Biochemist: The target is the 3-hydroxymyristoyl/3-hydroxydecanoyl-(acyl carrier protein) dehydratase from Bacteroidales.

Target sequence: MNPYISHFQYPVYSGDSVLELIPQREPMVMVDKFFGIDDRDSFSGLTVTEGNLFCCNGILTEEGVIEHFAQSAAARIGFLFVQNNETVPVGFIGAVSKFSIHAYPRVGNELLTVVSIIQEVENITLAGVKSWVEDELIAEGELKIYLNK

Starting minibinder sequence: MTVKEMYEKAKSMTPEEADKMIEKLKKKKDRDSKTNIFIALIYSYKKGIPFSLRFPLDEILDNL

Structure prediction before any mutation:
Amino acid sequence: MNPYISHFQYPVYSGDSVLELIPQREPMVMVDKFFGIDDRDSFSGLTVTEGNLFCCNGILTEEGVIEHFAQSAAARIGFLFVQNNETVPVGFIGAVSKFSIHAYPRVGNELLTVVSIIQEVENITLAGVKSWVEDELIAEGELKIYLNK
Amino acid sequence: MTVKEMYEKAKSMTPEEADKMIEKLKKKKDRDSKTNIFIALIYSYKKGIPFSLRFPLDEILDNL
């Protein structure tokens, strides 16, 4: 059961418009939908394509899931800056912790991903991330994100 | 190749070496996580495309 399923109905950004939120470009784009923010949670998505850089033998591997997590967090940050008419900052991952992959996404699957803010101190953000395919939680972890000011 | 060597090689390649290496690595059947990360690093260091793991996270990469 995905308890957040109602948040994944109407994307605010999709297709090429997602590139307004993140600095990554093809072949590195690992988010294709952003649905918005509710309280501490943001909602993003990715449909796994056969040609994806991180996809081999019909599955998205661990590094692809991690990159999707990172870009989902970046899209949240980008959305907040765009909403304030500010230039989207560049960030990077300083740490990944508690990462678990419970099932590997397959080509054609859609990852539905929630980024939850745990803590923010200056330019450092600690976020929890969980991702579902349909009603199955397939992966989760925590990211420490550093932003360039 | 070690994780450290992977990052150093991605940084040191010429653009021509990078293009050849990307083509070679993408043809591998059953690419592992290290190979995919190496391809992404080459894109990042040599083609300027941001990648979230551009800086080494040894504990995380060793566990992938």

Structural biologist: Every structure and binding outcome here is a computed prediction, and none is measured.

Biochemist: Ile60, in the binder's fourth helix, rests against target Val96. Might a variant with leucine in place of Ile60 be expected to bind more poorly?

Structural biologist: No; predicted binding is similar. Leucine keeps the Val96 contact and also reaches target Ile66, so this greasy patch seems to accept either shape. The starting design remains the parent sequence.

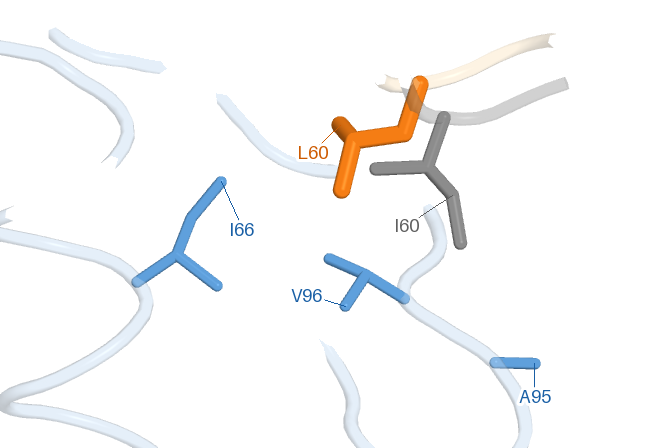
Leucine (orange) in place of binder Ile60 (gray), with target Ile66, Ala95 and Val96 in blue. Each close-up shows one of several predicted models, with close polar atoms joined by dashes; a bond that most other predictions lack is treated as absent in the text.

Biochemist: The binder's loop residue Arg31 hydrogen-bonds to the backbone of target Leu53 and touches Cys56. Its Ala40, in the third helix, meets target Met28 and Phe54, and its terminal Leu64 meets target Glu62. True or false: lysine in place of Arg31, isoleucine in place of Ala40 and proline in place of Leu64 would cost some binding.

Structural biologist: True; predicted binding falls sharply, and the variant cannot be placed reliably on the target. Isoleucine may crowd a space sized for alanine, but the three effects cannot be separated.

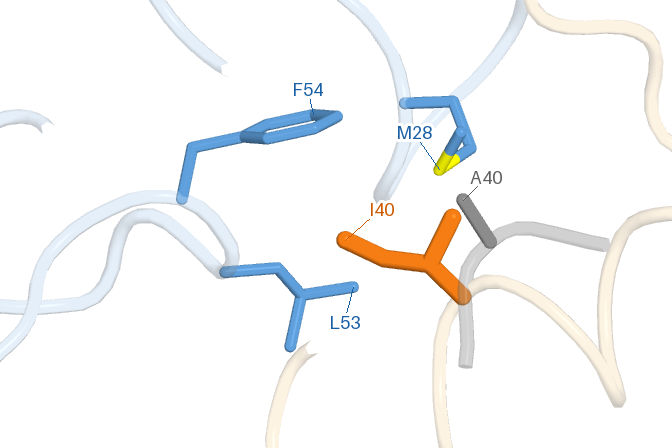
Isoleucine in place of binder Ala40, with target Met28, Leu53 and Phe54.

Biochemist: Asn36, in the binder's third helix, lies against target Glu63 and hydrogen-bonds to it. Can you tell me whether lysine in place of Asn36 damages the interface?

Structural biologist: Yes, binding is predicted to suffer badly, with no dependable bound arrangement. A positive charge near glutamate sounds attractive, but lysine may be too long to reproduce asparagine's close fit.

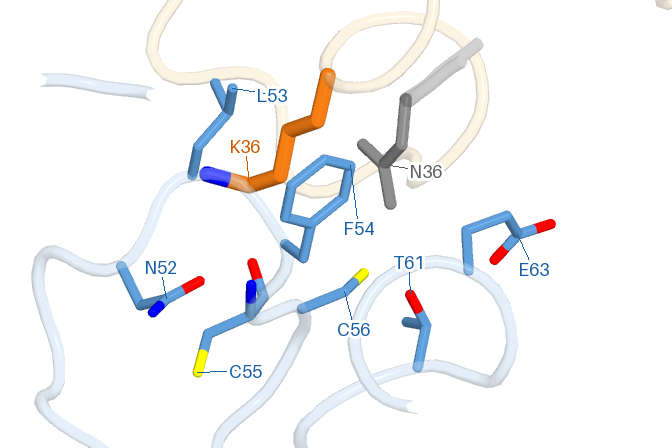
Lysine in place of binder Asn36, with target residues including Phe54, Cys56, Thr61 and Glu63.

Biochemist: Pro56, in the loop before the binder's fourth helix, has no consistent target contact. Would valine in place of Pro56 likely compromise the binder's hold?

Structural biologist: Unlikely; the modelled hold tightens, and this variant becomes the parent sequence. Valine lies against Ile93 and Gly94 on a target strand, while binder Ile60 gains contact with target Ile66. Valine favors an extended backbone, which may help the loop settle along that strand.

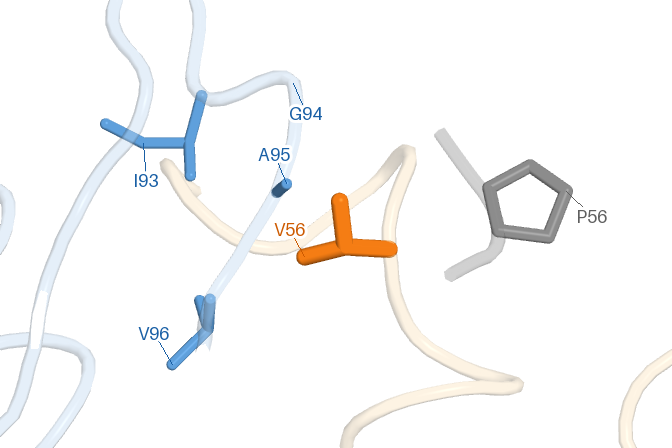
Valine in place of binder Pro56, with target Ile93, Gly94, Ala95 and Val96.

Biochemist: Binder Arg31 now hydrogen-bonds to the target backbone at Leu53 and Cys55. Tyr43, in the binder's third helix, touches target Pro27, and Leu64 still meets target Glu62. Might tyrosine in place of Arg31, asparagine in place of Tyr43 and histidine in place of Leu64 be expected to weaken binding?

Structural biologist: Yes, much poorer binding is expected, and no convincing complex emerges. Losing arginine's hydrogen bonds or the ring against proline could each matter, though neither is isolated here.

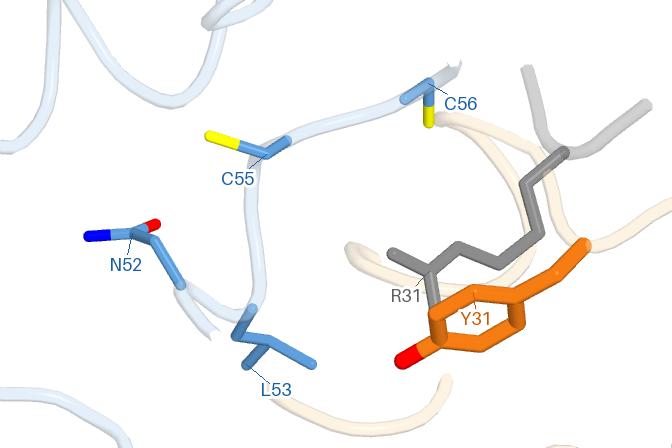
Tyrosine in place of binder Arg31, with target Asn52, Leu53, Cys55 and Cys56.

Biochemist: Binder Asn36 touches target Phe54 and hydrogen-bonds to Glu63. The binder's loop residue Ser52 bonds to target Gln24 and Glu67, and its fourth-helix Glu59 to the backbone of target Val96. True or false: phenylalanine in place of Asn36, glycine in place of Ser52 and aspartate in place of Glu59 would cost binding.

Structural biologist: True, the predicted loss is large. Phenylalanine touches target Phe54, Cys56 and Thr61 but gives up the Glu63 bond. Glycine keeps only a backbone bond to Glu67, the shorter aspartate has no lasting contact, and binder Ala40 loses target Phe54. The added nonpolar contact probably cannot repay the missing hydrogen bonds.

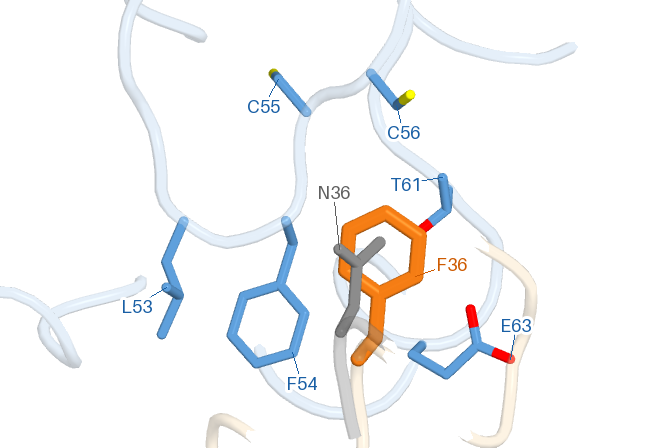
Phenylalanine in place of binder Asn36, with target residues including Phe54, Cys56, Thr61 and Glu63.

Biochemist: In the binder's loop, Ile49 touches target Arg25 and Met28, while Leu53 touches target Ile66 and Glu67, bonding to the latter through its backbone. Binder Leu64 meets target Glu62. Can you say whether lysine in place of Ile49, arginine in place of Leu53 and tyrosine in place of Leu64 damage the interface?

Structural biologist: Yes, modelled binding suffers greatly, and the binder's position becomes uncertain. Putting charges at two hydrophobic contacts is a plausible cause, though tyrosine may contribute.

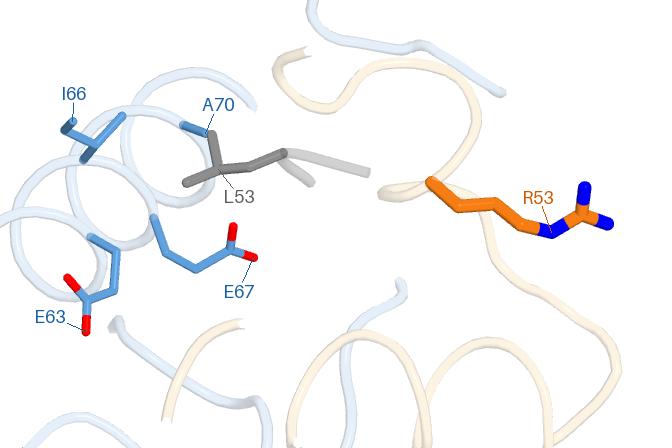
Arginine in place of binder Leu53, overlaid on the parent's pose, with target Glu63, Ile66, Glu67 and Ala70.

Biochemist: Phe55, in the same binder loop, leans on target Phe92. Would lysine in place of Phe55 likely compromise the hold?

Structural biologist: Unlikely; the hold is predicted to tighten, and lysine joins the parent sequence. It still touches Phe92, and binder Leu53 gains contact with target Glu63. Lysine's hydrocarbon stem may supply enough packing while its charged tip suits the surrounding water.

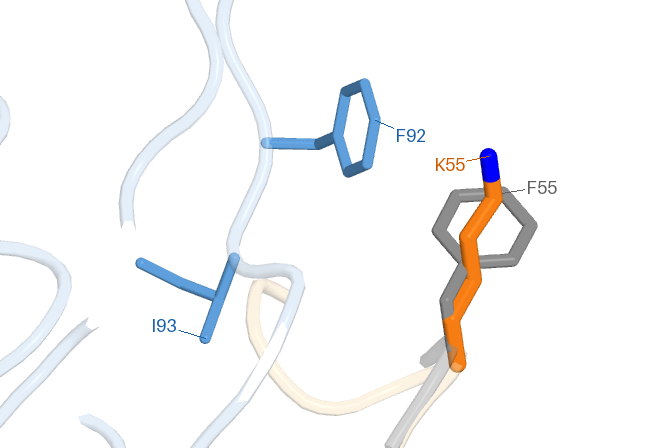
Lysine in place of binder Phe55, with target Phe92 and Ile93.

Biochemist: Binder Ala40 meets target Met28 and Phe54, Tyr43 meets target Pro27, and Ser52 bonds to target Gln24 and Glu67. Might a variant with lysine in place of Ala40, histidine in place of Tyr43 and threonine in place of Ser52 bind more poorly?

Structural biologist: Yes, far poorer binding is expected, without a trustworthy placement. A long, charged side chain facing methionine and phenylalanine looks unfavorable, but the other replacements may share the blame.

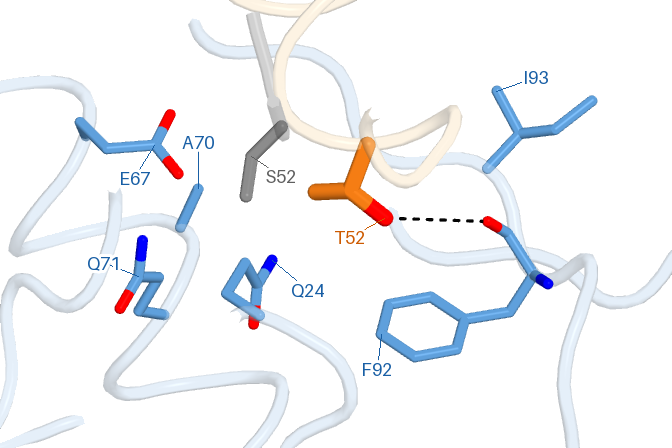
Threonine in place of binder Ser52, with target residues including Gln24, Glu67 and Ile93.

Biochemist: Binder Ser52 bonds to target Gln24 and Glu67 through its hydroxyl, and to Glu67 through its backbone. True or false: alanine in place of Ser52 would cost binding.

Structural biologist: True, predicted binding drops. Only the backbone bond survives, which suggests that the hydroxyl does useful work in this parent sequence.

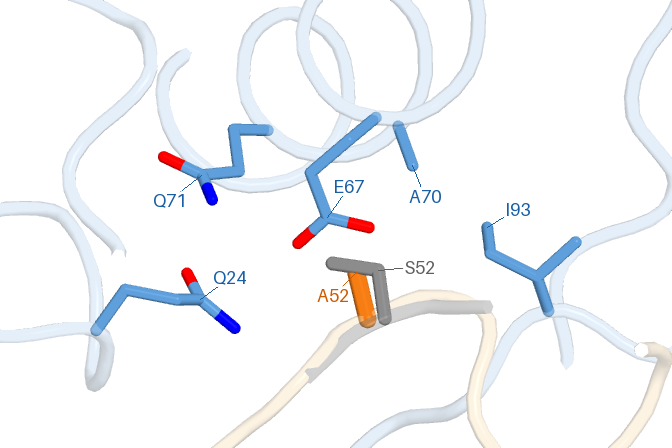
Alanine in place of binder Ser52, with target Gln24, Glu67, Ala70, Gln71 and Ile93.

Biochemist: Binder Arg31 now only grazes target Asn52, Leu53, Cys55 and Cys56. Binder Ala40 still meets target Met28 and Phe54, and Leu64 target Glu62. Can you tell me whether methionine in place of Arg31, with isoleucine in place of both Ala40 and Leu64, damages the interface?

Structural biologist: Yes, computed binding suffers severely, leaving no well-defined complex. Every variant enlarging Ala40 fares this way, hinting at limited room, although each carries other replacements too.

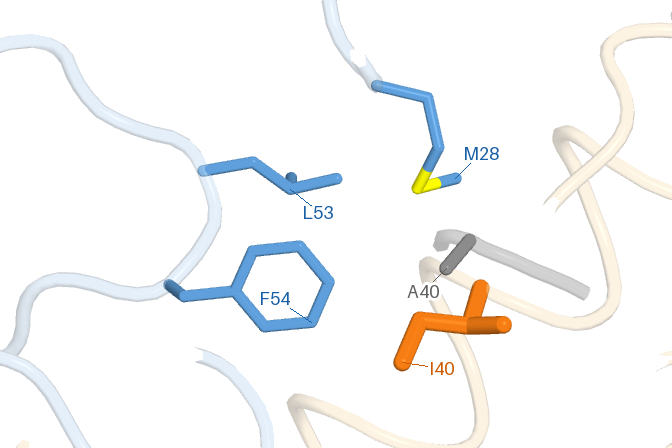
Isoleucine in place of binder Ala40, with target Met28, Leu53 and Phe54.

Biochemist: The binder's loop residue Asp32 just brushes target Cys56. Would glutamate in place of Asp32 likely compromise the hold?

Structural biologist: Yes, the predicted hold weakens. Glutamate finds no regular partner, and binder Leu53 loses contact with target Glu63. The charge is unchanged, and the contacts offer no clear explanation.

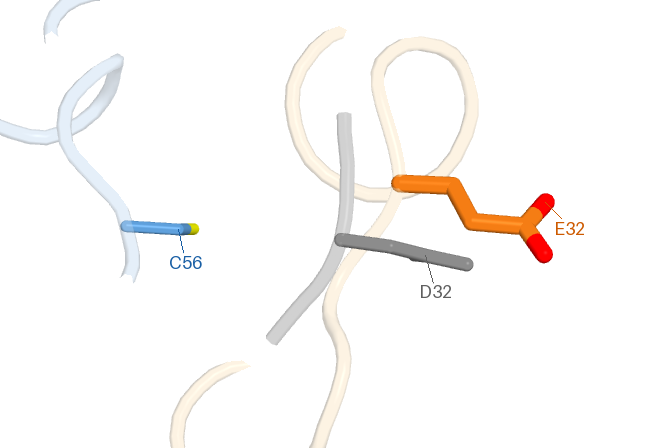
Glutamate in place of binder Asp32, with target Cys56.

Biochemist: Binder Leu53 nestles against target Glu63, Ile66 and Glu67, with a backbone bond to Glu67. Might arginine in place of Leu53, on its own, be expected to weaken binding?

Structural biologist: Yes, much weaker binding is expected, and the binder has no reliable docking position. Despite the two glutamates, this site probably calls for nonpolar packing against Ile66 and the glutamates' carbon atoms.

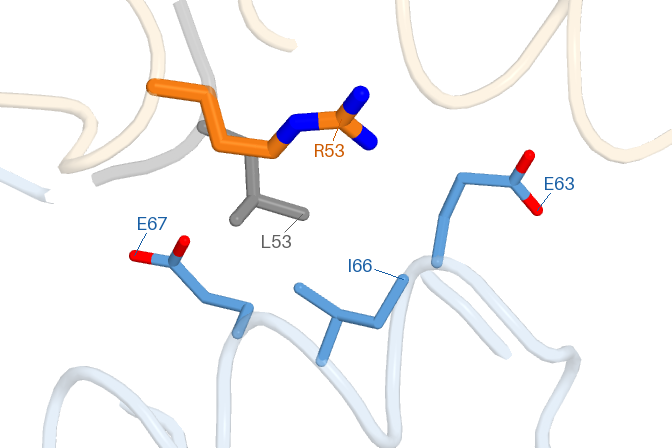
Arginine in place of binder Leu53, with target Glu63, Ile66 and Glu67.

Biochemist: The binder's loop residue Asp30 skims target Asn57, its third-helix Ser44 has no stable contact, and its Ser52 bonds to target Gln24 and Glu67. True or false: asparagine in place of Asp30, histidine in place of Ser44 and alanine in place of Ser52 would cost binding.

Structural biologist: False; predicted binding improves, and all three enter the parent sequence. Asn30 hydrogen-bonds to target Asn57, His44 has no steady partner, and Ala52 keeps just the backbone bond. Binder Arg31 gains contact with target Cys56 and binder Asn36 bonds to target Glu63, although binder Phe51 and Leu53 lose target Phe54 and Glu63, respectively. Since alanine alone is unfavorable, its companions presumably compensate, perhaps by securing the region around Asn30.

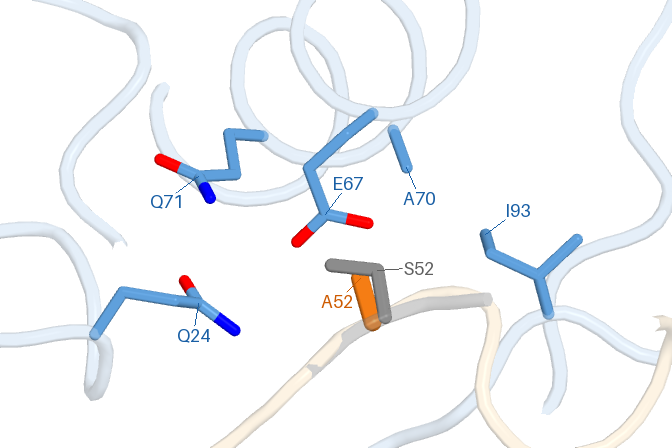
Alanine in place of binder Ser52, with target residues including Gln24, Glu67 and Ile93.

Biochemist: Leu57, in the binder's fourth helix, makes no sustained target contact. Can you say whether alanine in place of Leu57 damages the interface?

Structural biologist: No, it is predicted to benefit binding, and the parent sequence takes it on. Alanine makes no regular contact either, but binder Ala52 gains a backbone-to-backbone hydrogen bond with target Ile93, and binder Arg54 bonds to the backbone of target Gly91. Binder Ile39 and Val56 lose target Leu53 and Ala95, respectively. Less bulk may let the neighboring loop align better with the target strand.

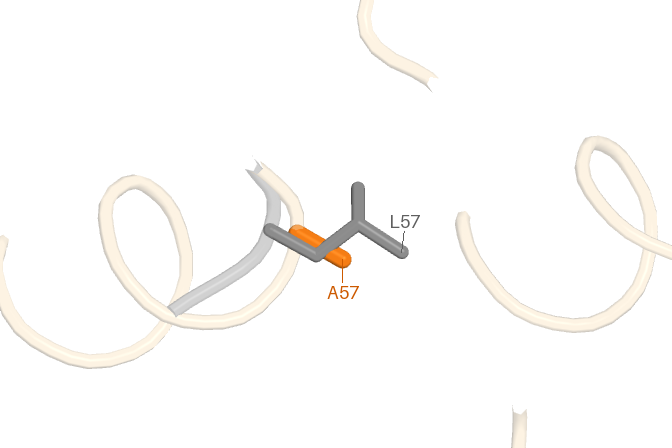
Alanine in place of binder Leu57, with no target residue near enough to show.

Biochemist: Binder Asn30 bonds to target Asn57, third-helix Ser33 bonds to target Glu63, and Ile49 touches target Arg25 and Met28. Would leucine in place of Asn30, glutamate in place of Ser33 and valine in place of Ile49 likely compromise the hold?

Structural biologist: Yes, the modelled hold is far weaker. Leucine only grazes Asn57, valine keeps just Met28, and the new glutamate sits close to target Glu62 and Glu63. Binder Ile39 regains target Leu53 as Tyr43 loses it, and binder Leu64 leaves Glu62. Charge repulsion and lost hydrogen bonds probably both contribute.

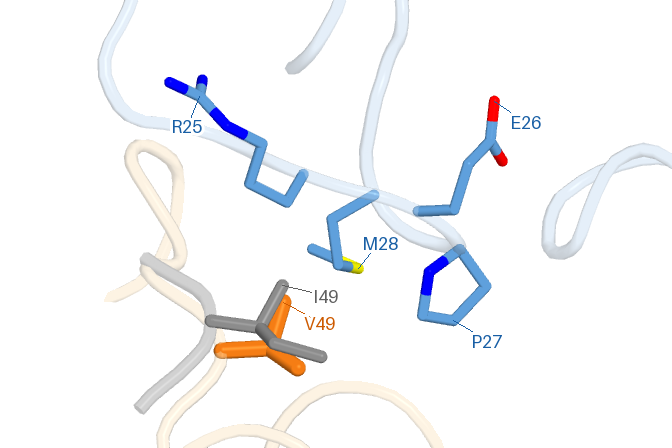
Valine in place of binder Ile49, with target Arg25, Glu26, Pro27 and Met28.

Biochemist: Binder Arg31 bonds to target Leu53 and touches Cys56. The binder's loop residue Phe51 meets target Met28, Phe54 and Glu67, and its Ala52 backbone bonds to target Glu67 and Ile93. Might tyrosine in place of Arg31, arginine in place of Phe51 and histidine in place of Ala52 give poorer binding?

Structural biologist: Yes, a steep decline is expected, with no credible bound structure. Exchanging a ring for a charge beside Met28 and Phe54 may be costly, but any of the three could be responsible.

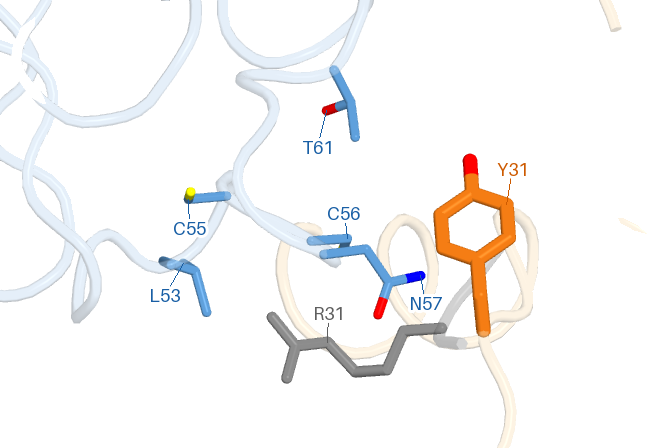
Tyrosine in place of binder Arg31, overlaid on the parent's pose, with target residues including Leu53, Cys56 and Asn57.

Biochemist: Take binder Phe51 alone, against target Met28, Phe54 and Glu67. True or false: leucine in place of Phe51 would cost binding.

Structural biologist: True, some predicted binding is lost. Leucine reaches only Met28, and neighboring binder Leu53 shifts its packing from target Ile66, Glu67 and Ile93 to Glu63. Although binder Ile39 and Ala52 gain contacts, the larger ring seems better at filling this site and positioning the loop.

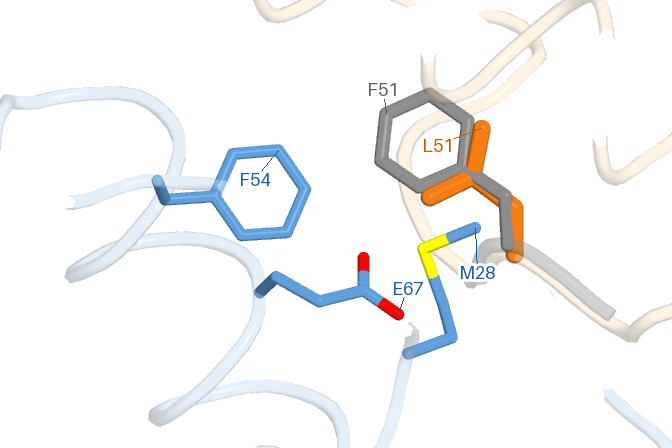
Leucine in place of binder Phe51, with target Met28, Phe54 and Glu67.

Biochemist: Binder Ala52 bonds through its backbone to target Glu67 and Ile93. Can you tell me whether arginine in place of Ala52 damages the interface?

Structural biologist: Yes, binding is predicted to suffer heavily. Arginine keeps the Glu67 bond, touches target Glu67, Ala70 and Ile93, and bonds to the Gly91 backbone, but the backbone pairing with Ile93 disappears. Binder Asn30, Ala40 and Tyr43 also lose target Asn57, Phe54 and Met28, respectively. Its bulk may gain local contacts by displacing the rest of the binder.

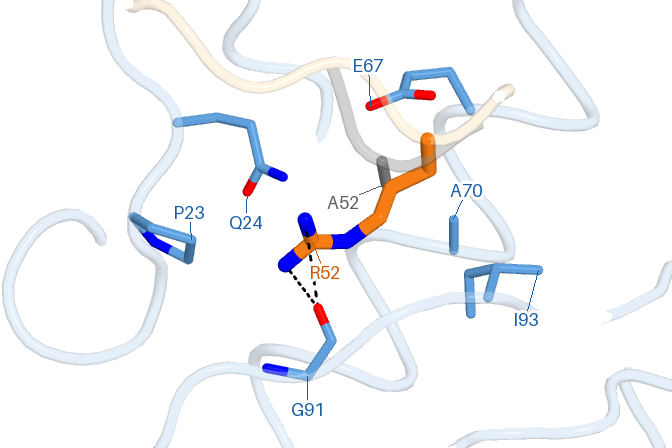
Arginine in place of binder Ala52, with target residues including Glu67, Ala70, Gly91 and Ile93.

Biochemist: Which design comes out best overall?

Structural biologist: The parent sequence carrying Asn30, His44, Ala52, Lys55, Val56 and Ala57. It is predicted to bind far better than the starting design, with a confidently modelled interface.

Final sequence: MTVKEMYEKAKSMTPEEADKMIEKLKKKKNRDSKTNIFIALIYHYKKGIPFALRKVADEILDNL

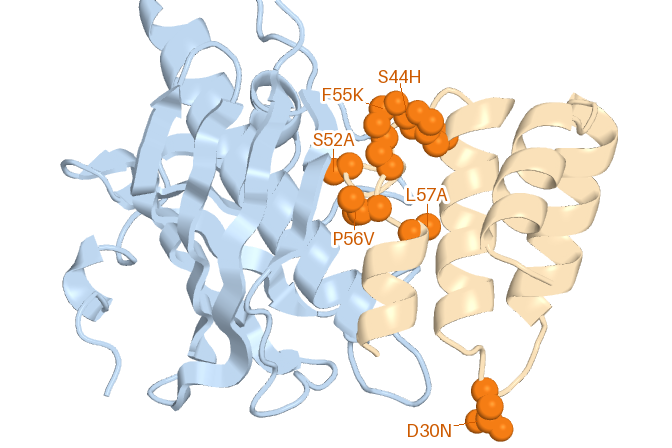
The final complex, with the target pale blue, the binder pale orange and side chains that differ from the start as orange spheres.

Biochemist: What does this target want from a binder?

Structural biologist: The predictions favor a hydrophobic center: an aromatic ring at binder position 51 against target Met28 and Phe54, and leucine at 53 against target Ile66, supported by binder Ile49, Tyr43 and probably a small residue at 40. Beside that, they favor neutral hydrogen-bonding side chains, with binder Ser33 and Asn36 facing target Glu63 and binder Asn30 facing target Asn57, while binder Arg31 reaches the target backbone.

They also favor a close fit along the target strand from Gly91 to Val96. On the binder, that means lysine at 55, valine at 56 and alanine at 57, with Arg54 and Glu59 bonding to the strand's backbone. Position 52 does best small, though alanine displaces serine only alongside other replacements.

The models argue against arginine at binder position 52 or 53, lysine at 36, leucine at 51, and glutamate at 32 or, less certainly, 33. Neither a nearby opposite charge nor extra local contact is enough to improve predicted binding when the wider fit is disturbed.